The site on this acetone carboxylase from Actinomycetes, possibly a single domain of the enzyme, poses a problem of mixed chemistry. Leucines and a phenylalanine on a helix lie beside tryptophans on strands, with lysine, arginine and glutamate close by. A binder has to cover the greasy surface without leaving charged groups stranded away from water. Every structure and binding effect here is inferred by computation, not observed.

Target: MVEELAVQCSAKGCRAAAAWALEWNNPKLHAPDYRKTWLACDQHRETLGTFLELRGFLREVTEFHPTP

Starting nanobody: QVKLQESGGGLVQPGGSLRLSCASSVPVFTFGYLGWYRQAPGKQRELVAGISSRRRTLYADSVKGRFTISRDDAKNTVFLQMNSLTTEDTAVYYCNAATMKNDGMEEYWGQGTQVTVSS

Predicted complex (target, then binder):
Amino acid sequence: MVEELAVQCSAKGCRAAAAWALEWNNPKLHAPDYRKTWLACDQHRETLGTFLELRGFLREVTEFHPTP
Amino acid sequence: QVKLQESGGGLVQPGGSLRLSCASSVPVFTFGYLGWYRQAPGKQRELVAGISSRRRTLYADSVKGRFTISRDDAKNTVFLQMNSLTTEDTAVYYCNAATMKNDGMEEYWGQGTQVTVSS
Repeated sequence: MVEELAVQCSAKGCRAAAAWALEWNNPKLHAPDYRKTWLACDQHRETLGTFLELRGFLREVTEFHPTP
Repeated sequence: QVKLQESGGGLVQPGGSLRLSCASSVPVFTFGYLGWYRQAPGKQRELVAGISSRRRTLYADSVKGRFTISRDDAKNTVFLQMNSLTTEDTAVYYCNAATMKNDGMEEYWGQGTQVTVSS
């Protein structure tokens, strides 16, 4: 229970478990090799990914497999 | 409180055109992202088109070349021009806006406008 809350989707107000990791960087604020991670559920993978991509922030999307 | 209101939906024949509008209760330049999604009965909601504050665009493969997203910051409105419509474009179309708050994305949705493509 507690561990599921720690791996929640990064859309505000969403409590769904994450299934994807989105690695991103804001070039105006971050060093070029710095990475931040947003987690996304299946429902929000597209909206979170599109938000980051259209801003030029998105670097990598991978499946996220929380350990049982 | 952010409110988004869609308009411009309706009934149209195949091959026809419609332009959807989404009016925002706050200045649209405050969003990092504005876009359109659609949902047909029994299907998952899917991206149609998105536009950033710097006017970068992204389209679903199924609508490329037929649909055009645009924004008018002076009117606080985002538009979706839909041309060469087919029955497969029948859906409720939702306006979506998003901004970064704290360490996450805050998104807003309109109530949707019905588009029906039928002869």

Numbering is sequential along each chain, not by an antibody scheme. Mutations are always in the nanobody, and each design is compared with the reference, the best design so far.

## Design 1: positions 32, 56, 99 and 104

In p.Gly32Val + p.Arg56Tyr + p.Thr99Asn + p.Gly104Ser, all the original residues are peripheral. Gly32 grazes target Phe51 and Arg55, Arg56 the helix end, Thr99 target Phe51, and Gly104 target Ser10 and Trp38. The combination appears to impair predicted binding. No reliable pose emerges, so no single mutation can be blamed.

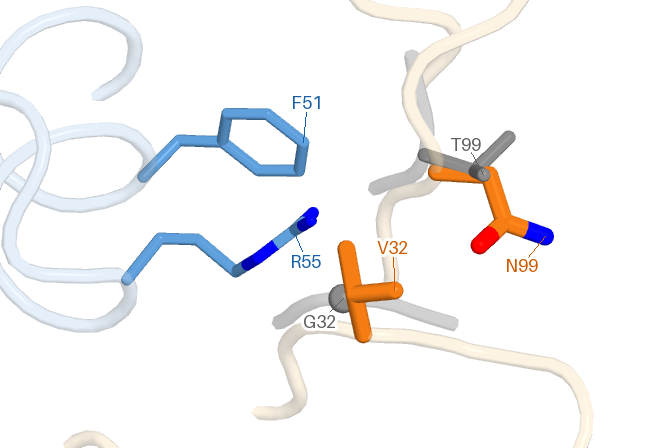
Mutations p.Gly32Val and p.Thr99Asn beside target Phe51 and Arg55, with old side chains gray, new ones orange and target residues blue. The close-ups each come from a single predicted structure, whose polar contacts are dashed; a bond that most other predictions lack is treated as absent in the text.

## Design 2: positions 32, 52, 96 and 107

With p.Gly32Lys + p.Ser52Asp + p.Asn96Asp + p.Glu107Asp, Gly32 changes again. Ser52 rests against target Leu54, Asn96 brushes target Thr47, and Glu107 hydrogen-bonds to target His44. For this variant, predicted binding strength shrinks. Its placement is uncertain, though a carboxylate against leucine is a plausible cost.

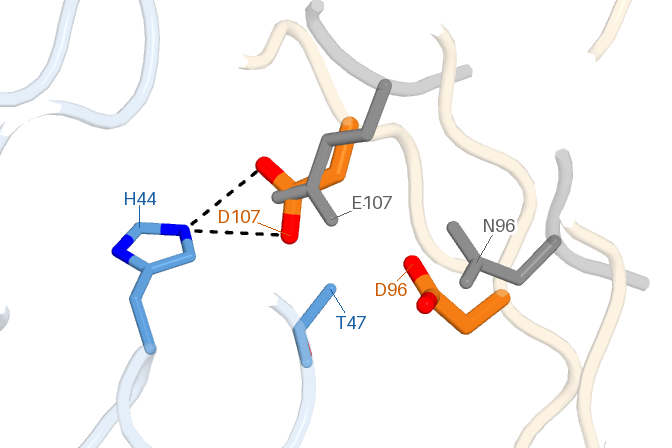
Mutations p.Glu107Asp and p.Asn96Asp with target His44 and Thr47.

## Design 3: positions 50, 56, 58 and 105

Next comes p.Gly50Tyr + p.Arg56Leu + p.Leu58Thr + p.Met105Asp. In CDR2, Leu58 leans on target Leu54, which Gly50 and Arg56 only skim. In CDR3, Met105 lies among target Trp38, Thr47, Leu48 and Phe51, its backbone hydrogen-bonded to that of target Ser10 and Lys12. The prediction is reduced binding. There is no dependable pose, but burying aspartate in that pocket should be expensive.

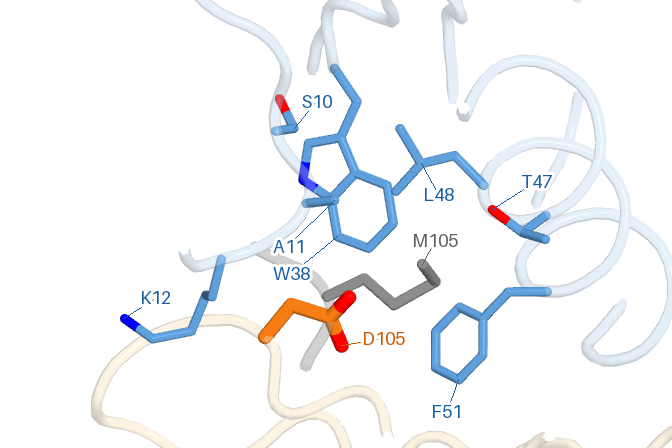
Mutation p.Met105Asp, laid onto the earlier design's pose, among target Trp38, Thr47, Leu48 and Phe51.

## Design 4: positions 58, 96, 100 and 105

The set p.Leu58Ile + p.Asn96Asp + p.Met100Leu + p.Met105Thr revisits Leu58, Asn96 and Met105 and adds Met100, which contacts target Trp24, Trp38 and Phe51. Modelled binding is weakened relative to the reference. The complex is not confidently placed; replacing both flexible methionines with branched residues may spoil the fit.

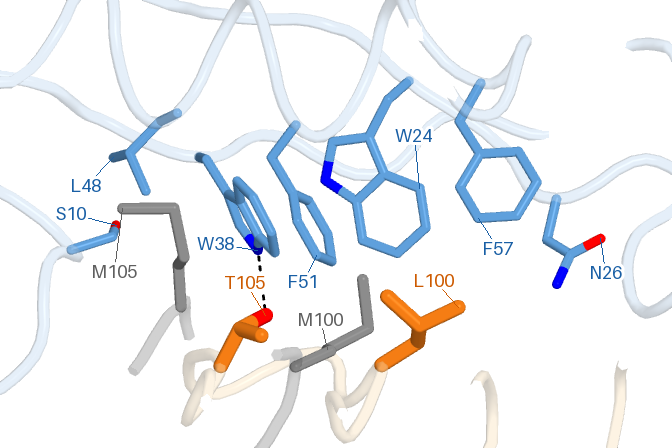
Mutations p.Met105Thr and p.Met100Leu near target Trp24, Trp38, Leu48 and Phe51.

## Design 5: positions 58, 98, 99 and 100

In p.Leu58Val + p.Ala98Ile + p.Thr99Ile + p.Met100Leu, Leu58 comes from the contact with target Leu54, and the rest surround target Phe51, with Ala98 directly against it. Versus the reference, predicted binding is weaker. Again no pose is trustworthy, and crowding around the ring is only a guess. The starting nanobody remains the reference.

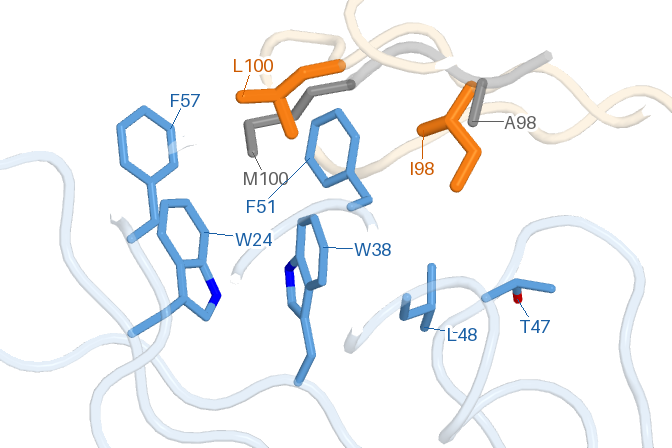
Mutations p.Met100Leu and p.Ala98Ile near target Trp24, Trp38 and Phe51.

## Design 6: position 104

The mutation p.Gly104Leu puts a side chain where CDR3 only grazes target Ser10 and Trp38. What it produces is tighter predicted binding. Leu104 lies against target Ser10 and Lys12, and nanobody Glu106 gains a salt bridge to that lysine. The leucine probably covers the loop and steadies the lysine's aliphatic stem. This becomes the reference.

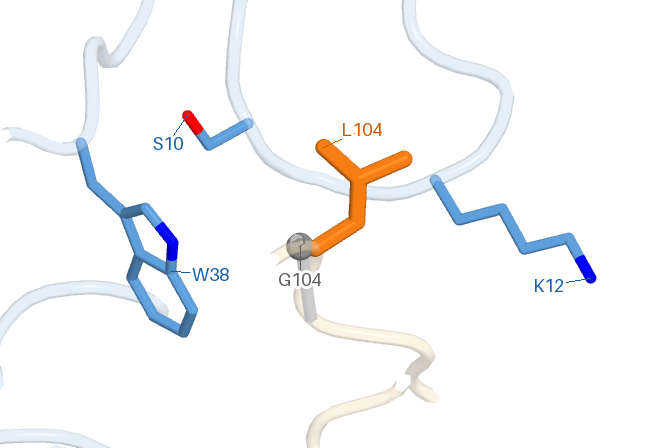
Mutation p.Gly104Leu with target Ser10, Lys12 and Trp38.

## Design 7: position 32

Here p.Gly32Asp replaces the CDR1 glycine that skims target Phe51 and Arg55. It appears to have essentially no effect on predicted binding. Asp32 meets both residues and forms a salt bridge with the arginine, but desolvating the charges may cancel the gain. It is not kept.

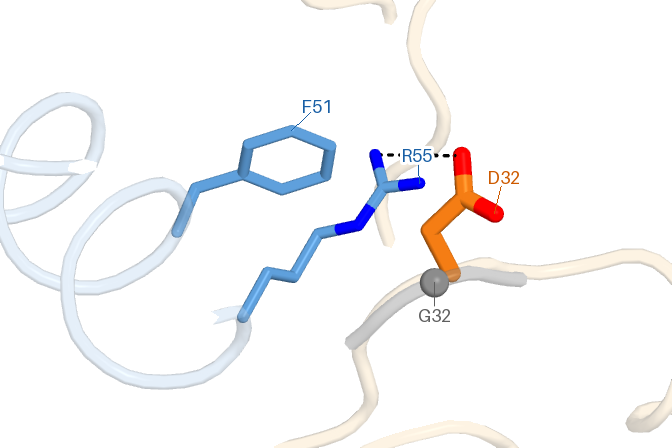
Mutation p.Gly32Asp with target Phe51 and Arg55.

## Design 8: positions 32, 54, 99 and 100

In p.Gly32Asp + p.Arg54Gly + p.Thr99Val + p.Met100Glu, Gly32 and Thr99 border target Phe51, Met100 touches the target's aromatic cluster, and nanobody Arg54 sits near the like charge of target Lys28. For this variant, predicted binding strength grows.

Asp32 and Glu100 both pair with target Arg55, and Glu100 keeps Trp38 and Phe51 while giving up Trp24. Gly54 makes no steady contact, and Val99 stays peripheral. Elsewhere, nanobody Arg56 settles against target Leu54 and Asp103 gains a hydrogen bond to target Trp38. Better charge matching is a likely reason, though the credit cannot be divided. All four mutations enter the reference.

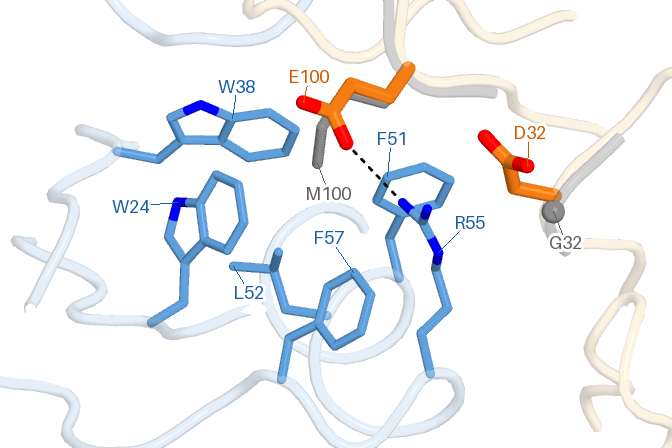
Mutations p.Met100Glu and p.Gly32Asp with target Trp24, Trp38, Phe51 and Arg55.

## Design 9: positions 104 to 107

The set p.Leu104Arg + p.Met105Leu + p.Glu106Asp + p.Glu107Gln rewrites the stretch that holds the target's Ser10 to Lys12 loop, hydrophobic pocket and His44. The prediction is reduced binding. Arg104 hydrogen-bonds to the backbone of target Cys9 and Asp106 keeps the salt bridge. However, Leu105 loses target Thr47, Gln107 trades His44 for that threonine, and nanobody Leu58 leaves target Leu54. These losses may outweigh the new bonds.

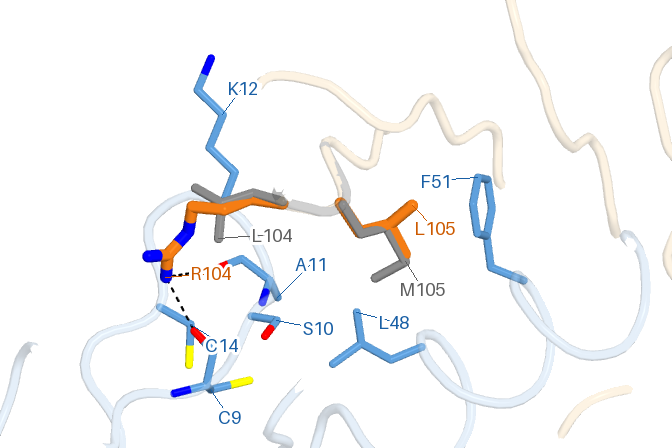
Mutations p.Met105Leu and p.Leu104Arg with target Cys9, Ser10, Lys12, Leu48 and Phe51.

## Design 10: position 32

With p.Asp32Ala, the carboxylate that lies by target Phe51 and pairs with Arg55 is removed. Modelled binding is weakened relative to the reference. Ala32 still touches both residues, but a methyl group apparently offers too little to replace the lost charge and bulk.

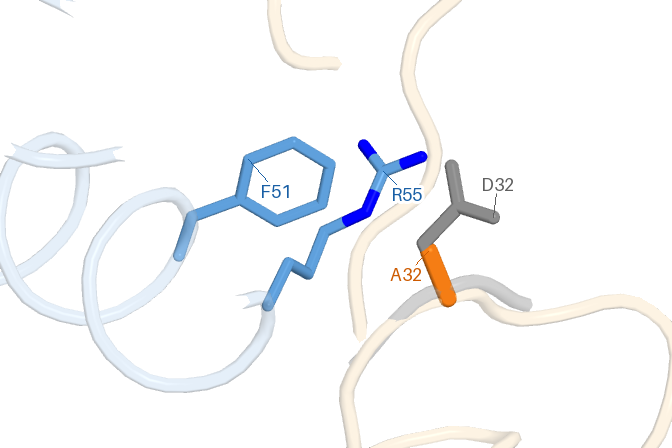
Mutation p.Asp32Ala with target Phe51 and Arg55.

## Design 11: position 105

The mutation p.Met105Ser shortens the side chain lodged among target Trp38, Thr47, Leu48 and Phe51. Versus the reference, predicted binding is much weaker. Ser105 keeps the backbone hydrogen bonds but, within the pocket, reaches only Trp38. Nanobody Asp103 loses a hydrogen bond to that tryptophan, and Glu107 shifts from target His44 to Thr47. The backbone pairing seems unable to compensate for an emptied pocket.

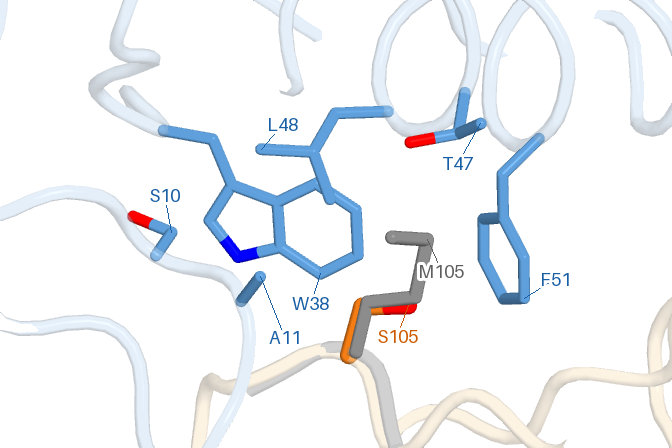
Mutation p.Met105Ser with target Trp38, Thr47, Leu48 and Phe51.

## Design 12: position 104

On its own, p.Leu104Arg changes the residue covering target Ser10 and Lys12. It leaves predicted binding about unaltered. Arg104 keeps both contacts and hydrogen-bonds to the backbone of target Cys9, so its long stem probably stands in for leucine. This suggests the loss in design 9 arose from the other mutations. Leu104 stays.

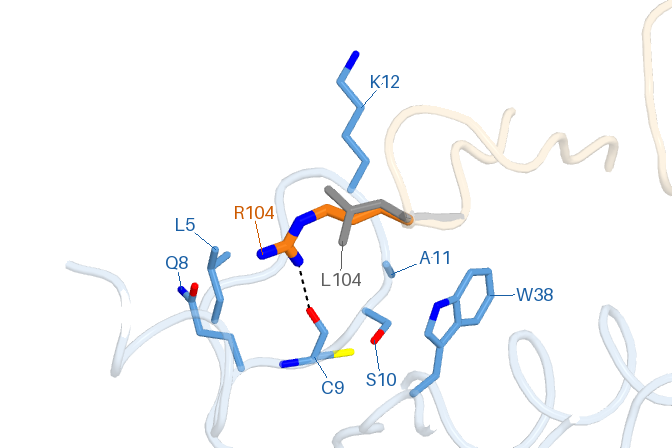
Mutation p.Leu104Arg with target Cys9, Ser10 and Lys12.

## Design 13: positions 57, 100, 103 and 104

In p.Thr57Lys + p.Glu100Leu + p.Asp103Asn + p.Leu104Met, Thr57 brushes target Leu54, Glu100 and Asp103 pair with target Arg55 and Lys36 respectively, and Leu104 covers the loop. The combination appears to impair predicted binding severely. Both salt bridges vanish, although Asn103 still hydrogen-bonds to Lys36. Met104 loses target Ser10, and Lys57 remains marginal. Neutralizing the acids is the likeliest cause, but it is not isolated.

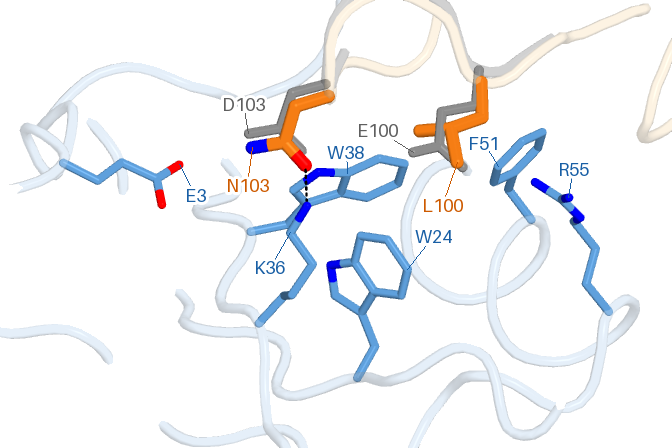
Mutations p.Glu100Leu and p.Asp103Asn with target Lys36, Trp38, Phe51 and Arg55.

## Design 14: position 99

The mutation p.Val99His alters a residue at the fringe of target Phe51. For this variant, predicted binding strength persists. His99 is equally peripheral, which probably explains the tolerance, and nanobody Asp103 loses its backbone hydrogen bond to target Trp38 without evident cost. Val99 stays.

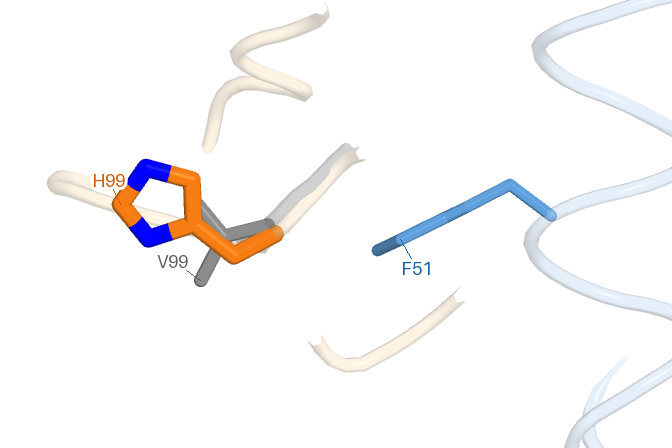
Mutation p.Val99His with target Phe51.

## Design 15: position 105

With p.Met105Trp, an indole replaces the methionine in the pocket between target Trp38 and the helix. The prediction is sharply reduced binding, and no credible pose is found. The rigid ring is probably too large; taken with serine, it suggests that the pocket selects for size as well as hydrophobicity.

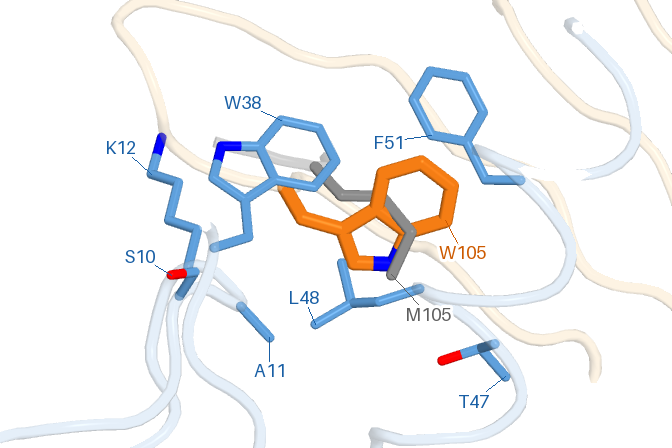
Mutation p.Met105Trp with target Trp38, Thr47, Leu48 and Phe51.

## Design 16: position 106

The mutation p.Glu106Asp shortens the acid that lies along target Lys12 and pairs with it. Modelled binding is weakened relative to the reference. Asp106 retains both the contact and the salt bridge, so the contacts do not explain the loss.

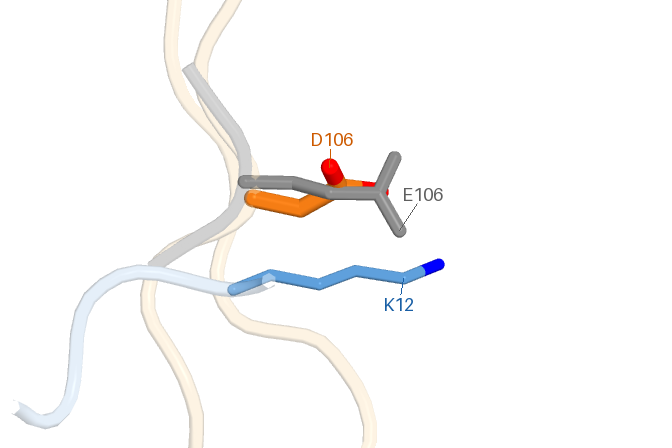
Mutation p.Glu106Asp with target Lys12.

## Design 17: position 106

In p.Glu106Val, the same partner of target Lys12 gives up its charge. Versus the reference, predicted binding is about equivalent. Val106 touches the lysine without a salt bridge. Since valine is tolerated and aspartate is not, nonpolar contact with the lysine's stem may matter more than charge. Glu106 stays.

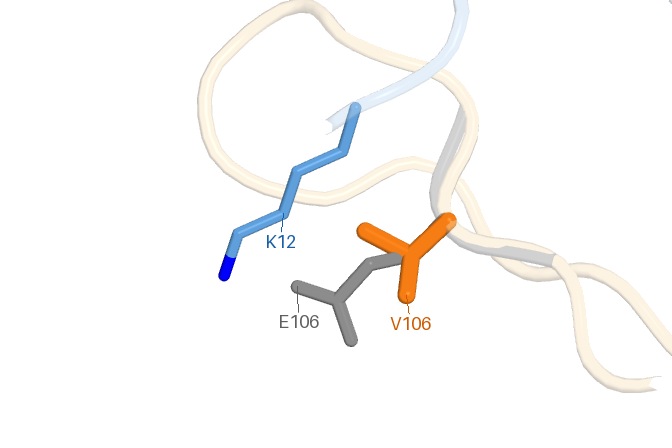
Mutation p.Glu106Val with target Lys12.

## Design 18: position 33

The mutation p.Tyr33Val removes the CDR1 ring lying across target Thr50, Phe51 and Leu54. What it produces is much tighter predicted binding. Val33 keeps Phe51 and Leu54 and exchanges Thr50 for Arg55, while nanobody Asp103 loses its backbone hydrogen bond to target Trp38. A compact hydrophobe may let the helix seat more comfortably, though contacts alone hardly account for so large a gain. This becomes the reference.

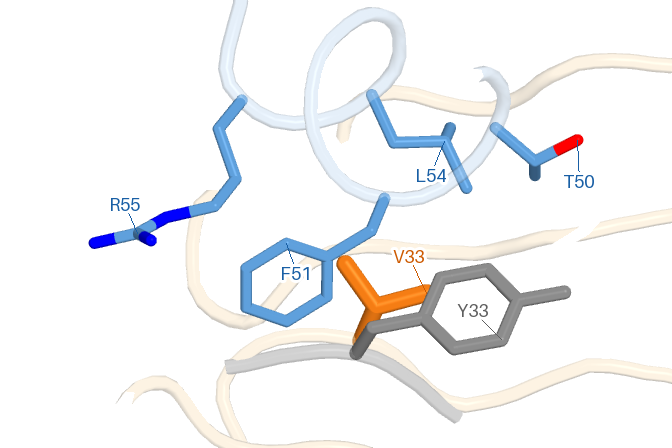
Mutation p.Tyr33Val with target Thr50, Phe51, Leu54 and Arg55.

## Design 19: position 32

Here p.Asp32Ile swaps the acid beside target Phe51 and Arg55 for a branched hydrophobe. It appears to have little or no effect on predicted binding. Ile32 touches both residues without the salt bridge, and nanobody Val33 loses contact with the arginine. Isoleucine may recover through nonpolar surface what alanine could not, although the background now differs. Asp32 stays.

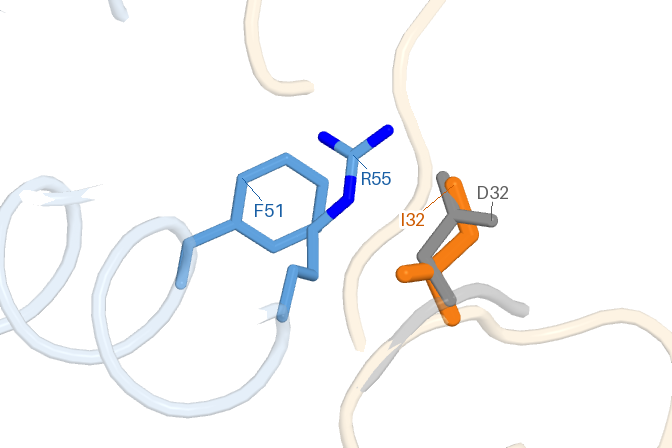
Mutation p.Asp32Ile with target Phe51 and Arg55.

## What the target asks of a binder

The best overall is design 18, carrying p.Gly32Asp + p.Tyr33Val + p.Arg54Gly + p.Thr99Val + p.Met100Glu + p.Gly104Leu. Its interface is confidently modelled, and it is predicted to bind far better than the starting nanobody.

Final nanobody: QVKLQESGGGLVQPGGSLRLSCASSVPVFTFDVLGWYRQAPGKQRELVAGISSGRRTLYADSVKGRFTISRDDAKNTVFLQMNSLTTEDTAVYYCNAAVEKNDLMEEYWGQGTQVTVSS

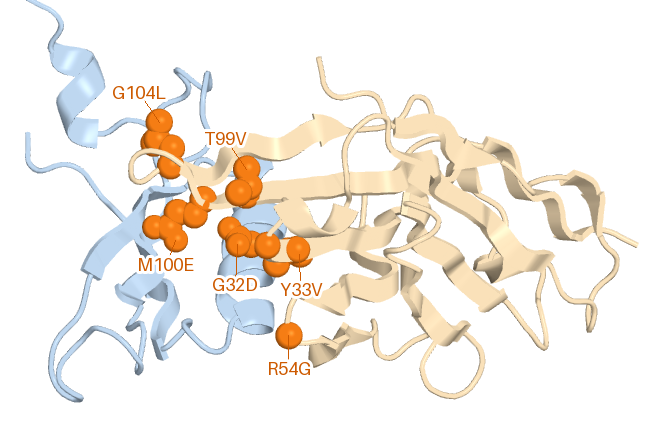
The whole final complex, with the target pale blue, the nanobody pale orange and side chains that differ from the start as orange spheres.

The predictions favor methionine at nanobody position 105, filling the pocket of target Trp38, Thr47, Leu48 and Phe51 while its backbone pairs with the target loop. They favor compact valine over tyrosine at 33, against target Phe51 and Leu54, and a substantial side chain at 104, leucine or arginine, over target Ser10 and Lys12. Nanobody Tyr37, Leu47, Ser52, Arg56, Leu58, Ala98, Glu107 and Trp109 complete the grip on the helix, though none is tested alone.

Around this core, the predictions favor acids at 100 and 103 facing target Arg55 and Lys36, and no arginine at 54 near target Lys28, on evidence from combined mutations only. Not every salt bridge is needed: position 32 accepts aspartate or isoleucine, and 106 glutamate or valine. Position 99 accepts valine or histidine. The choices to avoid are serine or tryptophan at 105, alanine at 32, aspartate at 106 and, more tentatively, neutralizing 100 and 103 together.